# Mutating a minibinder against L-asparaginase 1

The binder covers a patch of bacterial L-asparaginase 1 made of helices, short strands and loops, where nonpolar side chains lie among charged and polar ones. All structures and binding outcomes described here come from computation, not measurement.

Target sequence: MAKPTPDPFRVALISTGGTIEKTYDELHGVLTNEVSVLDVMLARLELSVQIERVTLMNKDSLEMTEEDHKLIAETALHKAREFDGVIIVHGTDRLAVTGEVIYAMDPKPRVPVILTGAMRPYELRTSDAMQNLVEALLAVQLARRGVFVAMHNRLLAFPGVRKDVEKGMFVKE

Starting binder, 82 residues: MRYRAIFNERIIRMLLREIRRLSGGNPERIRFVEEAFDRMLELLESYLRIKLREQSPRDILRGQIGILLSIKRDYEEEEEER

Computed backbone of the complex, before any changes:
């Protein structure tokens, strides 16, 4: 009997924190996870891909240590051996540091490893969070093997990616 | 193509015009974006239907074409480095 269909495209979605996961709270500045904003965003999409959520940490990227960057990179590369693609949700301030650590460990992972985040929280009308998540989900299926950031209508390959704080976007050096 | 079954004629004409314009008329880029857009619709049809009602269709389509062209340019750059 012939097998009916190929296996679904499997994505490991590693969450580490950052603005993409936050609700806007002007009065208290409190990060809360009773309802995951990432789960809400994913629920609004009709995905044909199979997503495994990996809640690794929930940190402001400015507070990440070298050990945090290494843990994220090791986790991503471990998942890259098991899945068809890897997406890392990450705070934008040190996202490029994590991306360079991943690249230094493995310049050409078995599958695409895509980092993304947001400059503005999901609940704001001007948020880029849903757009960037959509772009990462698209890029992880279409990109070549490599380490990339997907954000703001662009895919940028490591090495040599940096956040341009004045423009609020990532650039290639 | 799947987008022809999903979108009305106005949106289809806008999509094809923006693909050609943003690709600079390059046939390989046009083909890549058209094929990738169909695959994107398999993933994101509901999201795009909502966004096209909420915001300018031209701006939404331009953004989606932009990321697809960025992916294509990455492939092109890797080929040039060989």
């Amino acid at each position: 009997m012939a097998k009916p269909t190929p296996d679904p495209f499997r994505v490991a979605l590693i969450s580490t924190g950052g603005t993409i996961e936050k609700t806007y709270d002007e009065l208290h500045g409190v990060l809360t996870n009773e309802v995951s904003v990432l789960d809400v965003m994913l629920a609004r999409l009709e995905l044909s891909v199979q997503i495994e959520r990996v809640t690794l940490m929930n940190k402001d990227s400015l507070e990440m240590t070298e050990e945090d960057h290494k843990l994220i990179a090791e986790t991503a590369l471990h998942k890259a051996r098991e899945f068809d693609g890897v997406i890392i949700v990450h705070g934008t301030d040190r996202l490029a540091v994590t991306g360079e650590v991943i690249y230094a460990m493995d310049p050409k992972p078995r599958v695409p490893v895509i980092l993304t985040g947001a400059m503005r929280p999901y609940e704001l009308r001007t948020s880029d969070a849903m757009q960037n998540l959509v772009e990462a989900l698209l890029a992880v299926q279409l990109a070549r093997r490599g380490v990339f950031v997907a954000m703001h209508n662009r895919l940028l390959a490591f090495p040599g990616v940096r956040k341009d704080v004045e423009k609020g976007m990532f650039v290639k050096e | 193509m799947r987008y022809r079954a999903i979108f009305n004629e106005r949106i289809i004409r806008m999509l094809l015009r923006e693909i050609r314009r943003l690709s600079g008329g390059n046939p390989e880029r046009i083909r890549f974006v058209e094929e990738a857009f169909d695959r994107m619709l398999e993933l994101l049809e509901s999201y795009l239907r909502i966004k096209l009602r909420e915001q300018s269709p031209r701006d939404i389509l331009r953004g989606q074409i932009g990321i697809l062209l960025s992916i294509k340019r990455d492939y092109e750059e890797e080929e040039e480095e060989r």

The binder meets the target with its third and fourth helices. Each step makes one mutation in the incumbent, the best design so far.

Step 1. Is Y75R an improvement or a regression in predicted binding? Neither; it performs on par, and the incumbent stays. In the binder's fourth helix, Y75 rests against the target's L142, A143 and R144 and hydrogen bonds to their backbone. Arginine keeps only the bond to L142, which suggests that the other contacts add little.

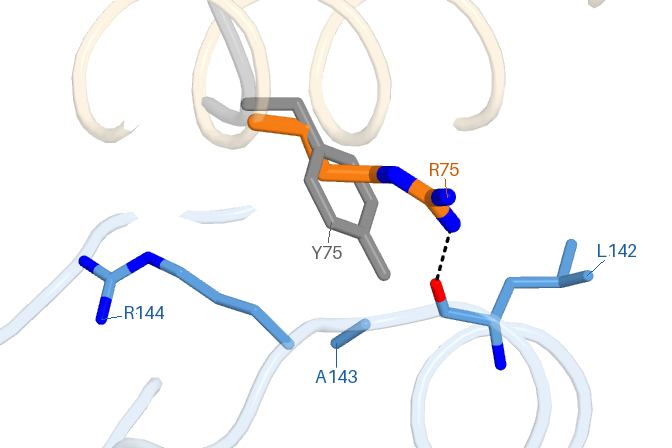
Y75R beside target L142, A143 and R144, with the old side chain gray, the new one orange and the target's residues blue. Dashes in these pictures mark polar contacts in a single prediction; the text follows the consensus of the predictions, so the two can differ.

Step 2. Is predicted binding worse or better with S70K? Much worse. The fourth-helix serine touches target R154 and L155 and hydrogen bonds to the L155 backbone, whereas lysine merely touches L155. Hydrogen bonds to target E46 and N153 also disappear, despite some new packing by the third helix. A short hydroxyl side chain probably suits this strand better than a long, charged one.

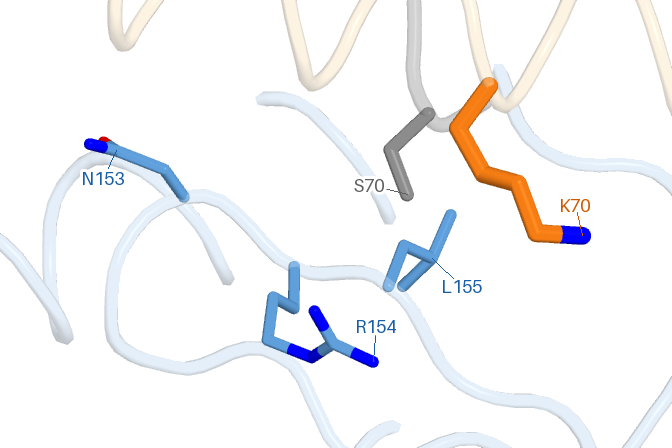
S70K with target N153, R154 and L155.

Step 3. Does L43A improve on the incumbent? No, it is predicted to be a large setback. This third-helix leucine only grazes the target, around E46 to V49, L137 and Q141, and alanine reaches fewer of these residues. Binder E78 also loses its salt bridge to target K108. These changes hardly explain so large a drop; the leucine may help support the binder's fold.

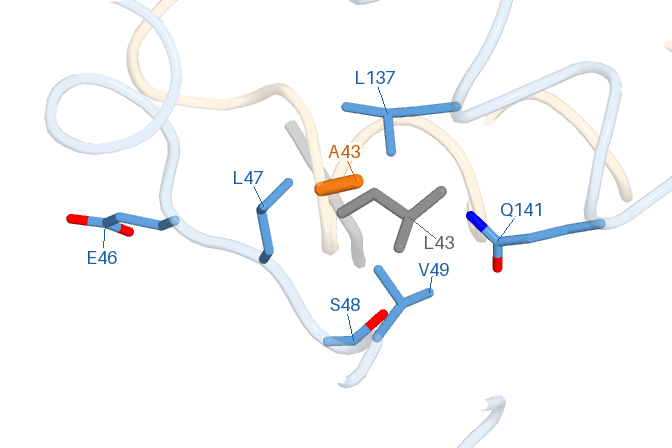
L43A with target E46 to V49, L137 and Q141.

Step 4. How does D74L affect the computed favorability of binding? It goes down sharply. D74, in the binder's fourth helix, lies against target F148 and forms a salt bridge with target R144. Leucine touches target F148 and L155 but cannot pair with the charge. Binder Y75 also loses two hydrogen bonds, and binder R82 comes close to the similarly charged R144.

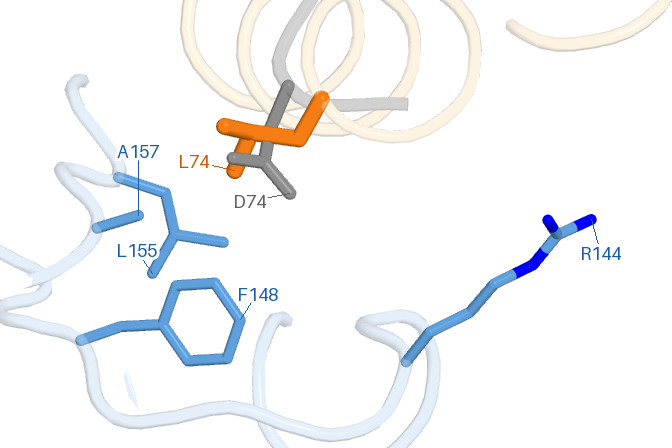
D74L with target R144, F148, L155 and A157.

Step 5. Is Y75A better, worse or a tie? A predicted tie, so tyrosine stays. Alanine gives up the ring's contacts with target L142, A143 and R144 and makes no lasting ones of its own. A residue can look well connected and yet appear dispensable.

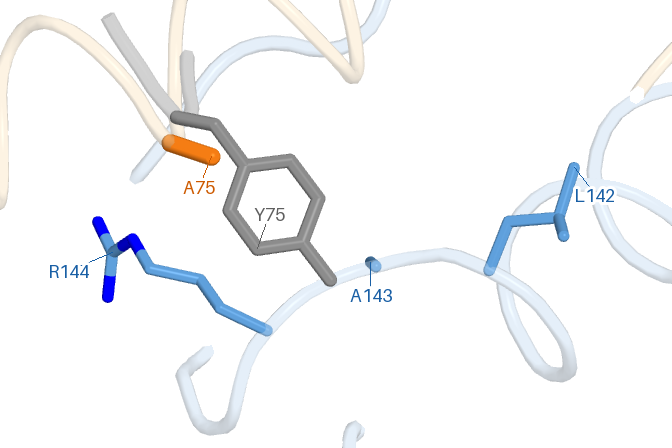
Y75A with target L142, A143 and R144.

Step 6. Does Y47R bring an improvement or a regression? A large predicted regression. In the third helix, the tyrosine covers the target's nonpolar L45, M130 and V134. The arginine variant cannot be placed reliably, so its contacts are unknown, but a charge is probably a poor substitute for a ring on this greasy patch.

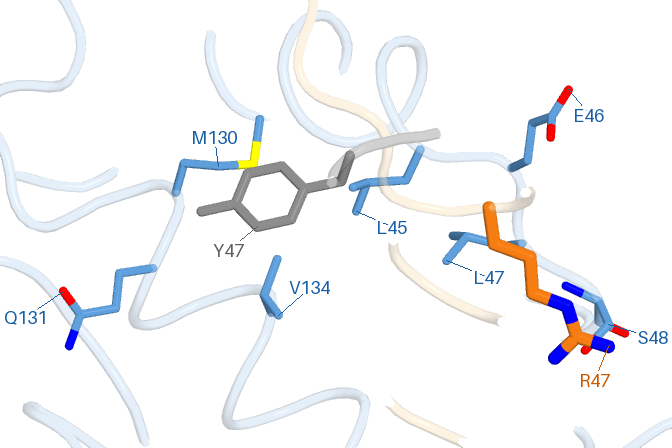
Y47R, overlaid on the incumbent's pose, near target L45, M130 and V134.

Step 7. Is binding expected to be worse or better with I67R? Far worse. The fourth-helix isoleucine nestles against target E135, N153, R154 and L155, and its backbone hydrogen bonds to that of N153. With arginine, no dependable bound arrangement emerges. The nearby glutamate does not seem enough to make a positive charge welcome.

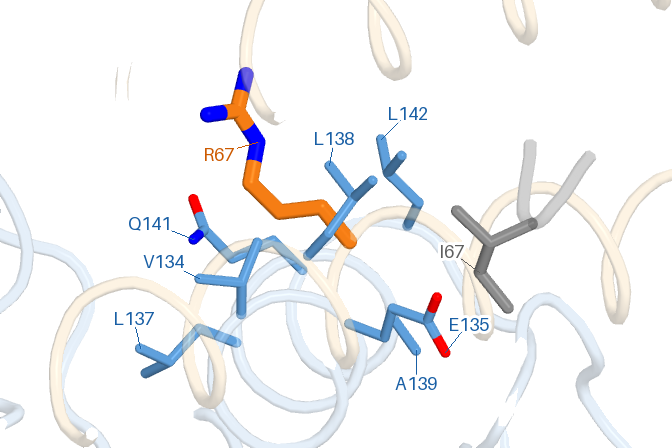
I67R, overlaid on the incumbent's pose, near target V134, E135, L138 and L142.

Step 8. Is Y75Q an improvement over the incumbent? No, predicted binding is on par, and the mutation is not kept. Glutamine retains only the hydrogen bond to the backbone of target L142, while binder L44 replaces binder L68 against target L138. Again the ring seems optional.

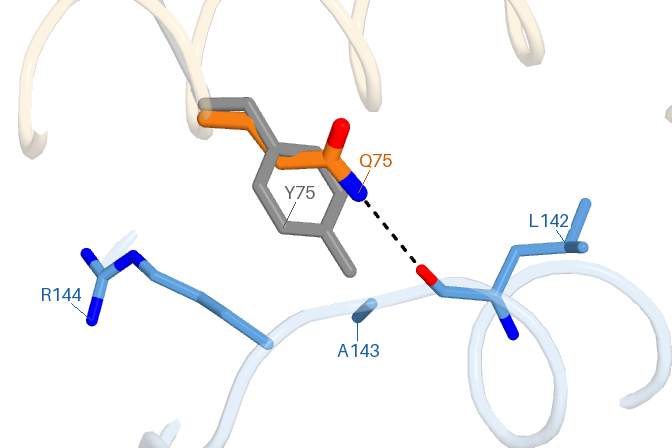
Y75Q with target L142, A143 and R144.

Step 9. What does I67K do to the predicted favorability of binding? It falls steeply. Where isoleucine fits between target E135 and L155, the lysine variant has no trustworthy placement. As with arginine, the likely cost is putting a charge where nonpolar packing is needed.

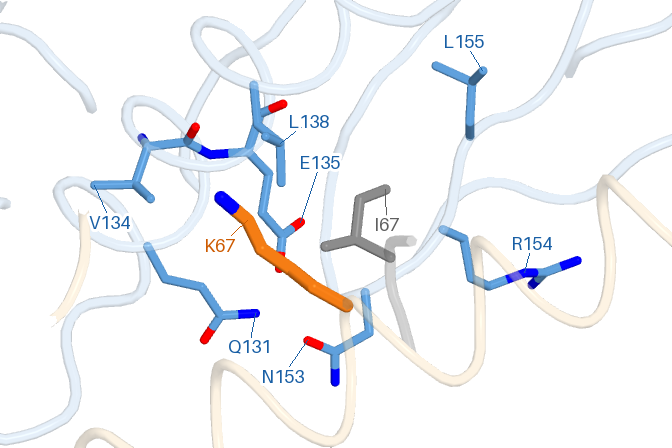
I67K, overlaid on the incumbent's pose, near target E135, L138 and N153 to L155.

Step 10. Does L68G come out better, worse or tied? Much worse, by prediction. The fourth-helix leucine leans on target L138, and the glycine variant's position on the target is uncertain. Glycine both removes a nonpolar side chain and tends to loosen helices, and either effect could be responsible.

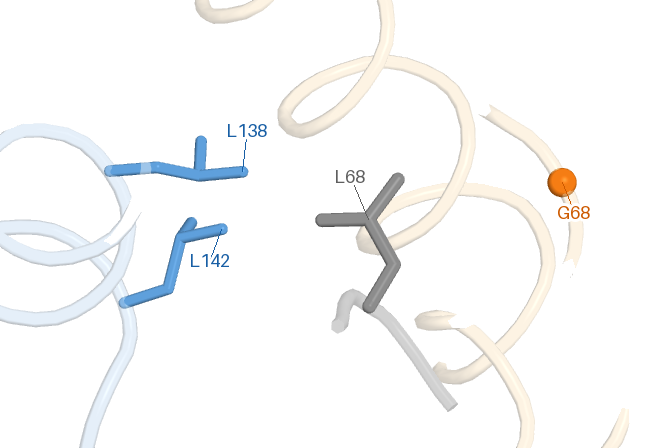
L68G, overlaid on the incumbent's pose, near target L138 and L142.

Step 11. Is I67P an improvement or a regression? A severe regression in predicted binding. Isoleucine's packing and its backbone bond to target N153 give way to a complex too uncertain to interpret. Proline lacks the amide hydrogen that a helix relies on, so it may distort the fourth helix.

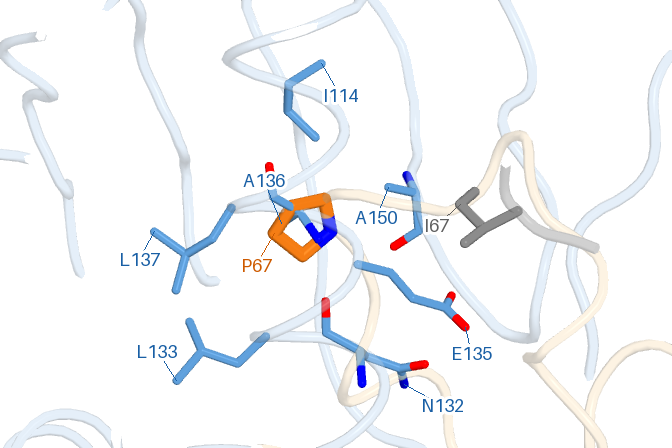
I67P, overlaid on the incumbent's pose, near target N132, E135, A136 and A150.

Step 12. Is modelled binding worse or better with D74M? Far worse. Methionine reaches target F148, L155 and L156, but the salt bridge to target R144 is gone, as is binder S70's hydrogen bond to L155. Both nonpolar replacements fare badly, which points to the aspartate's charge as the useful feature.

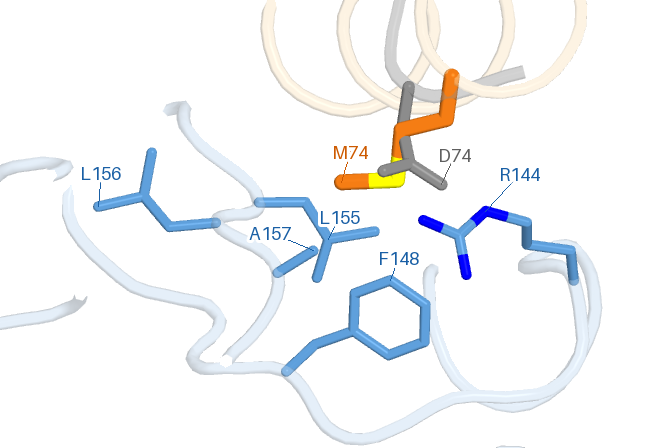
D74M with target R144, F148 and L155 to A157.

Step 13. Does I67F improve on the incumbent? Yes, it is a predicted improvement and becomes the new incumbent. Phenylalanine keeps isoleucine's packing partners and adds target L138 and A150. Its backbone bond to target N153 is lost, but binder G63 now bonds to that residue, and some neighboring packing shifts or drops away. The ring probably fills this recess more fully, without the charge of arginine or lysine or the backbone strain of proline.

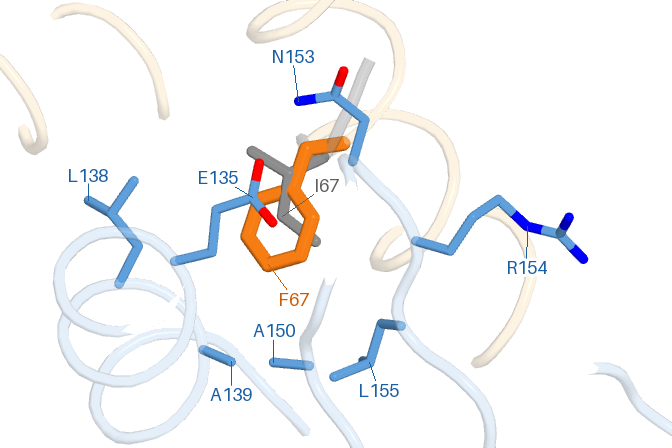
I67F with target E135, L138, A139, A150 and N153 to L155.

Step 14. How does adding G66R affect the computed favorability of binding? It goes up greatly, and the incumbent now carries G66R/I67F. Glycine and arginine alike only brush target N153 from the fourth helix, so direct contact does not explain the gain. Elsewhere, binder M40 meets target Q141, and binder L43 takes over from binder Y47 against target L45 and forms a backbone hydrogen bond with target E46. Replacing glycine may steady the helix and adjust how the binder sits.

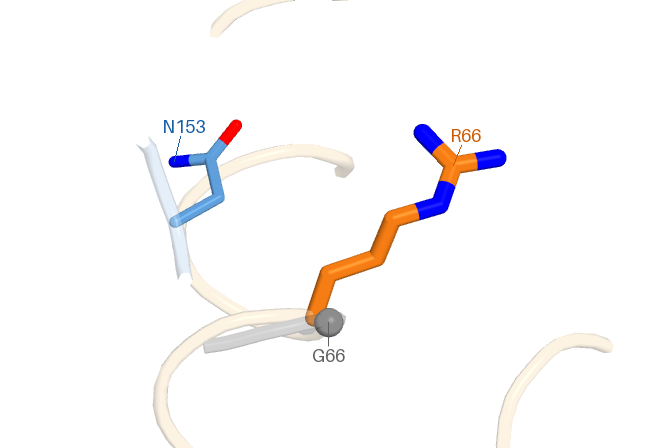
G66R with target N153.

Step 15. Is G63Q better, worse or a tie? Far worse in predicted binding, so glycine stays. Its backbone, in the fourth helix, hydrogen bonds to target N153, while glutamine only skims target Q131 and N153. The contacts just gained by binder M40 and L43 vanish, though others appear along the third helix. A side chain here may prevent a close approach.

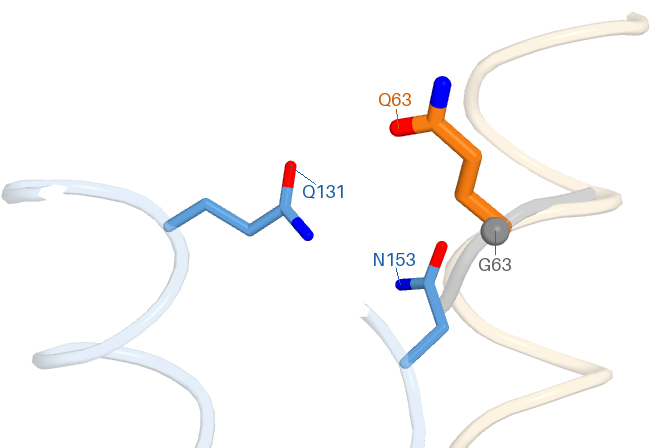
G63Q with target Q131 and N153.

Step 16. On top of G66R/I67F, is Y75R an improvement or a regression? Neither; it is predicted to be on par, and the incumbent stands. Arginine again keeps the bond to the backbone of target L142 and gives up tyrosine's contacts with target A143 and R144.

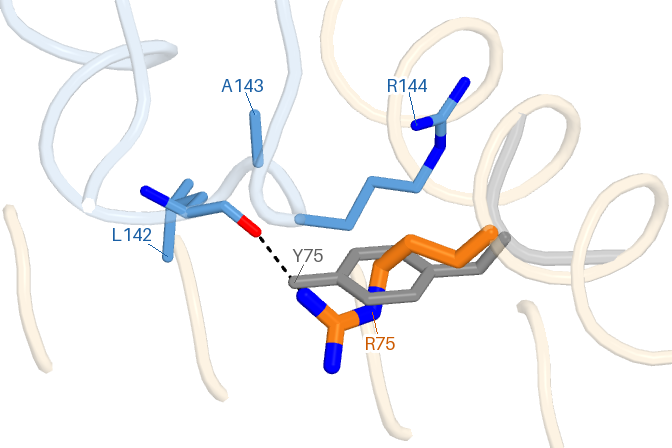
Y75R with target L142, A143 and R144.

The best design overall is G66R/I67F, predicted to bind far better than the starting binder, with a confidently modelled interface.

Final sequence: MRYRAIFNERIIRMLLREIRRLSGGNPERIRFVEEAFDRMLELLESYLRIKLREQSPRDILRGQIRFLLSIKRDYEEEEEER

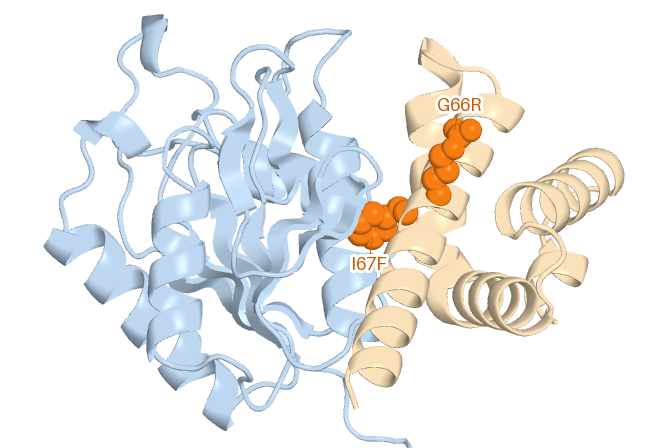
The whole final complex, with the target pale blue, the binder pale orange and the side chains changed by G66R/I67F as orange spheres.

What does this target want from a binder? The predictions favor a nonpolar center, with phenylalanine at binder position 67 against target L138, A150 and L155, tyrosine at binder position 47 over target M130 and V134, and leucines at binder positions 43 and 68. Around it they favor specific polar partners: binder S70 for the backbone of target L155, and binder D74 for the charge of target R144.

Along the binder's fourth helix, they prefer glycine to glutamine at 63 but arginine to glycine at 66, while position 75 accepts tyrosine, arginine, glutamine or alanine about equally. The changes to avoid are a positive charge at 47, 67 or 70, a nonpolar replacement at 74, proline at 67, and trimming away the leucine at 43 or 68.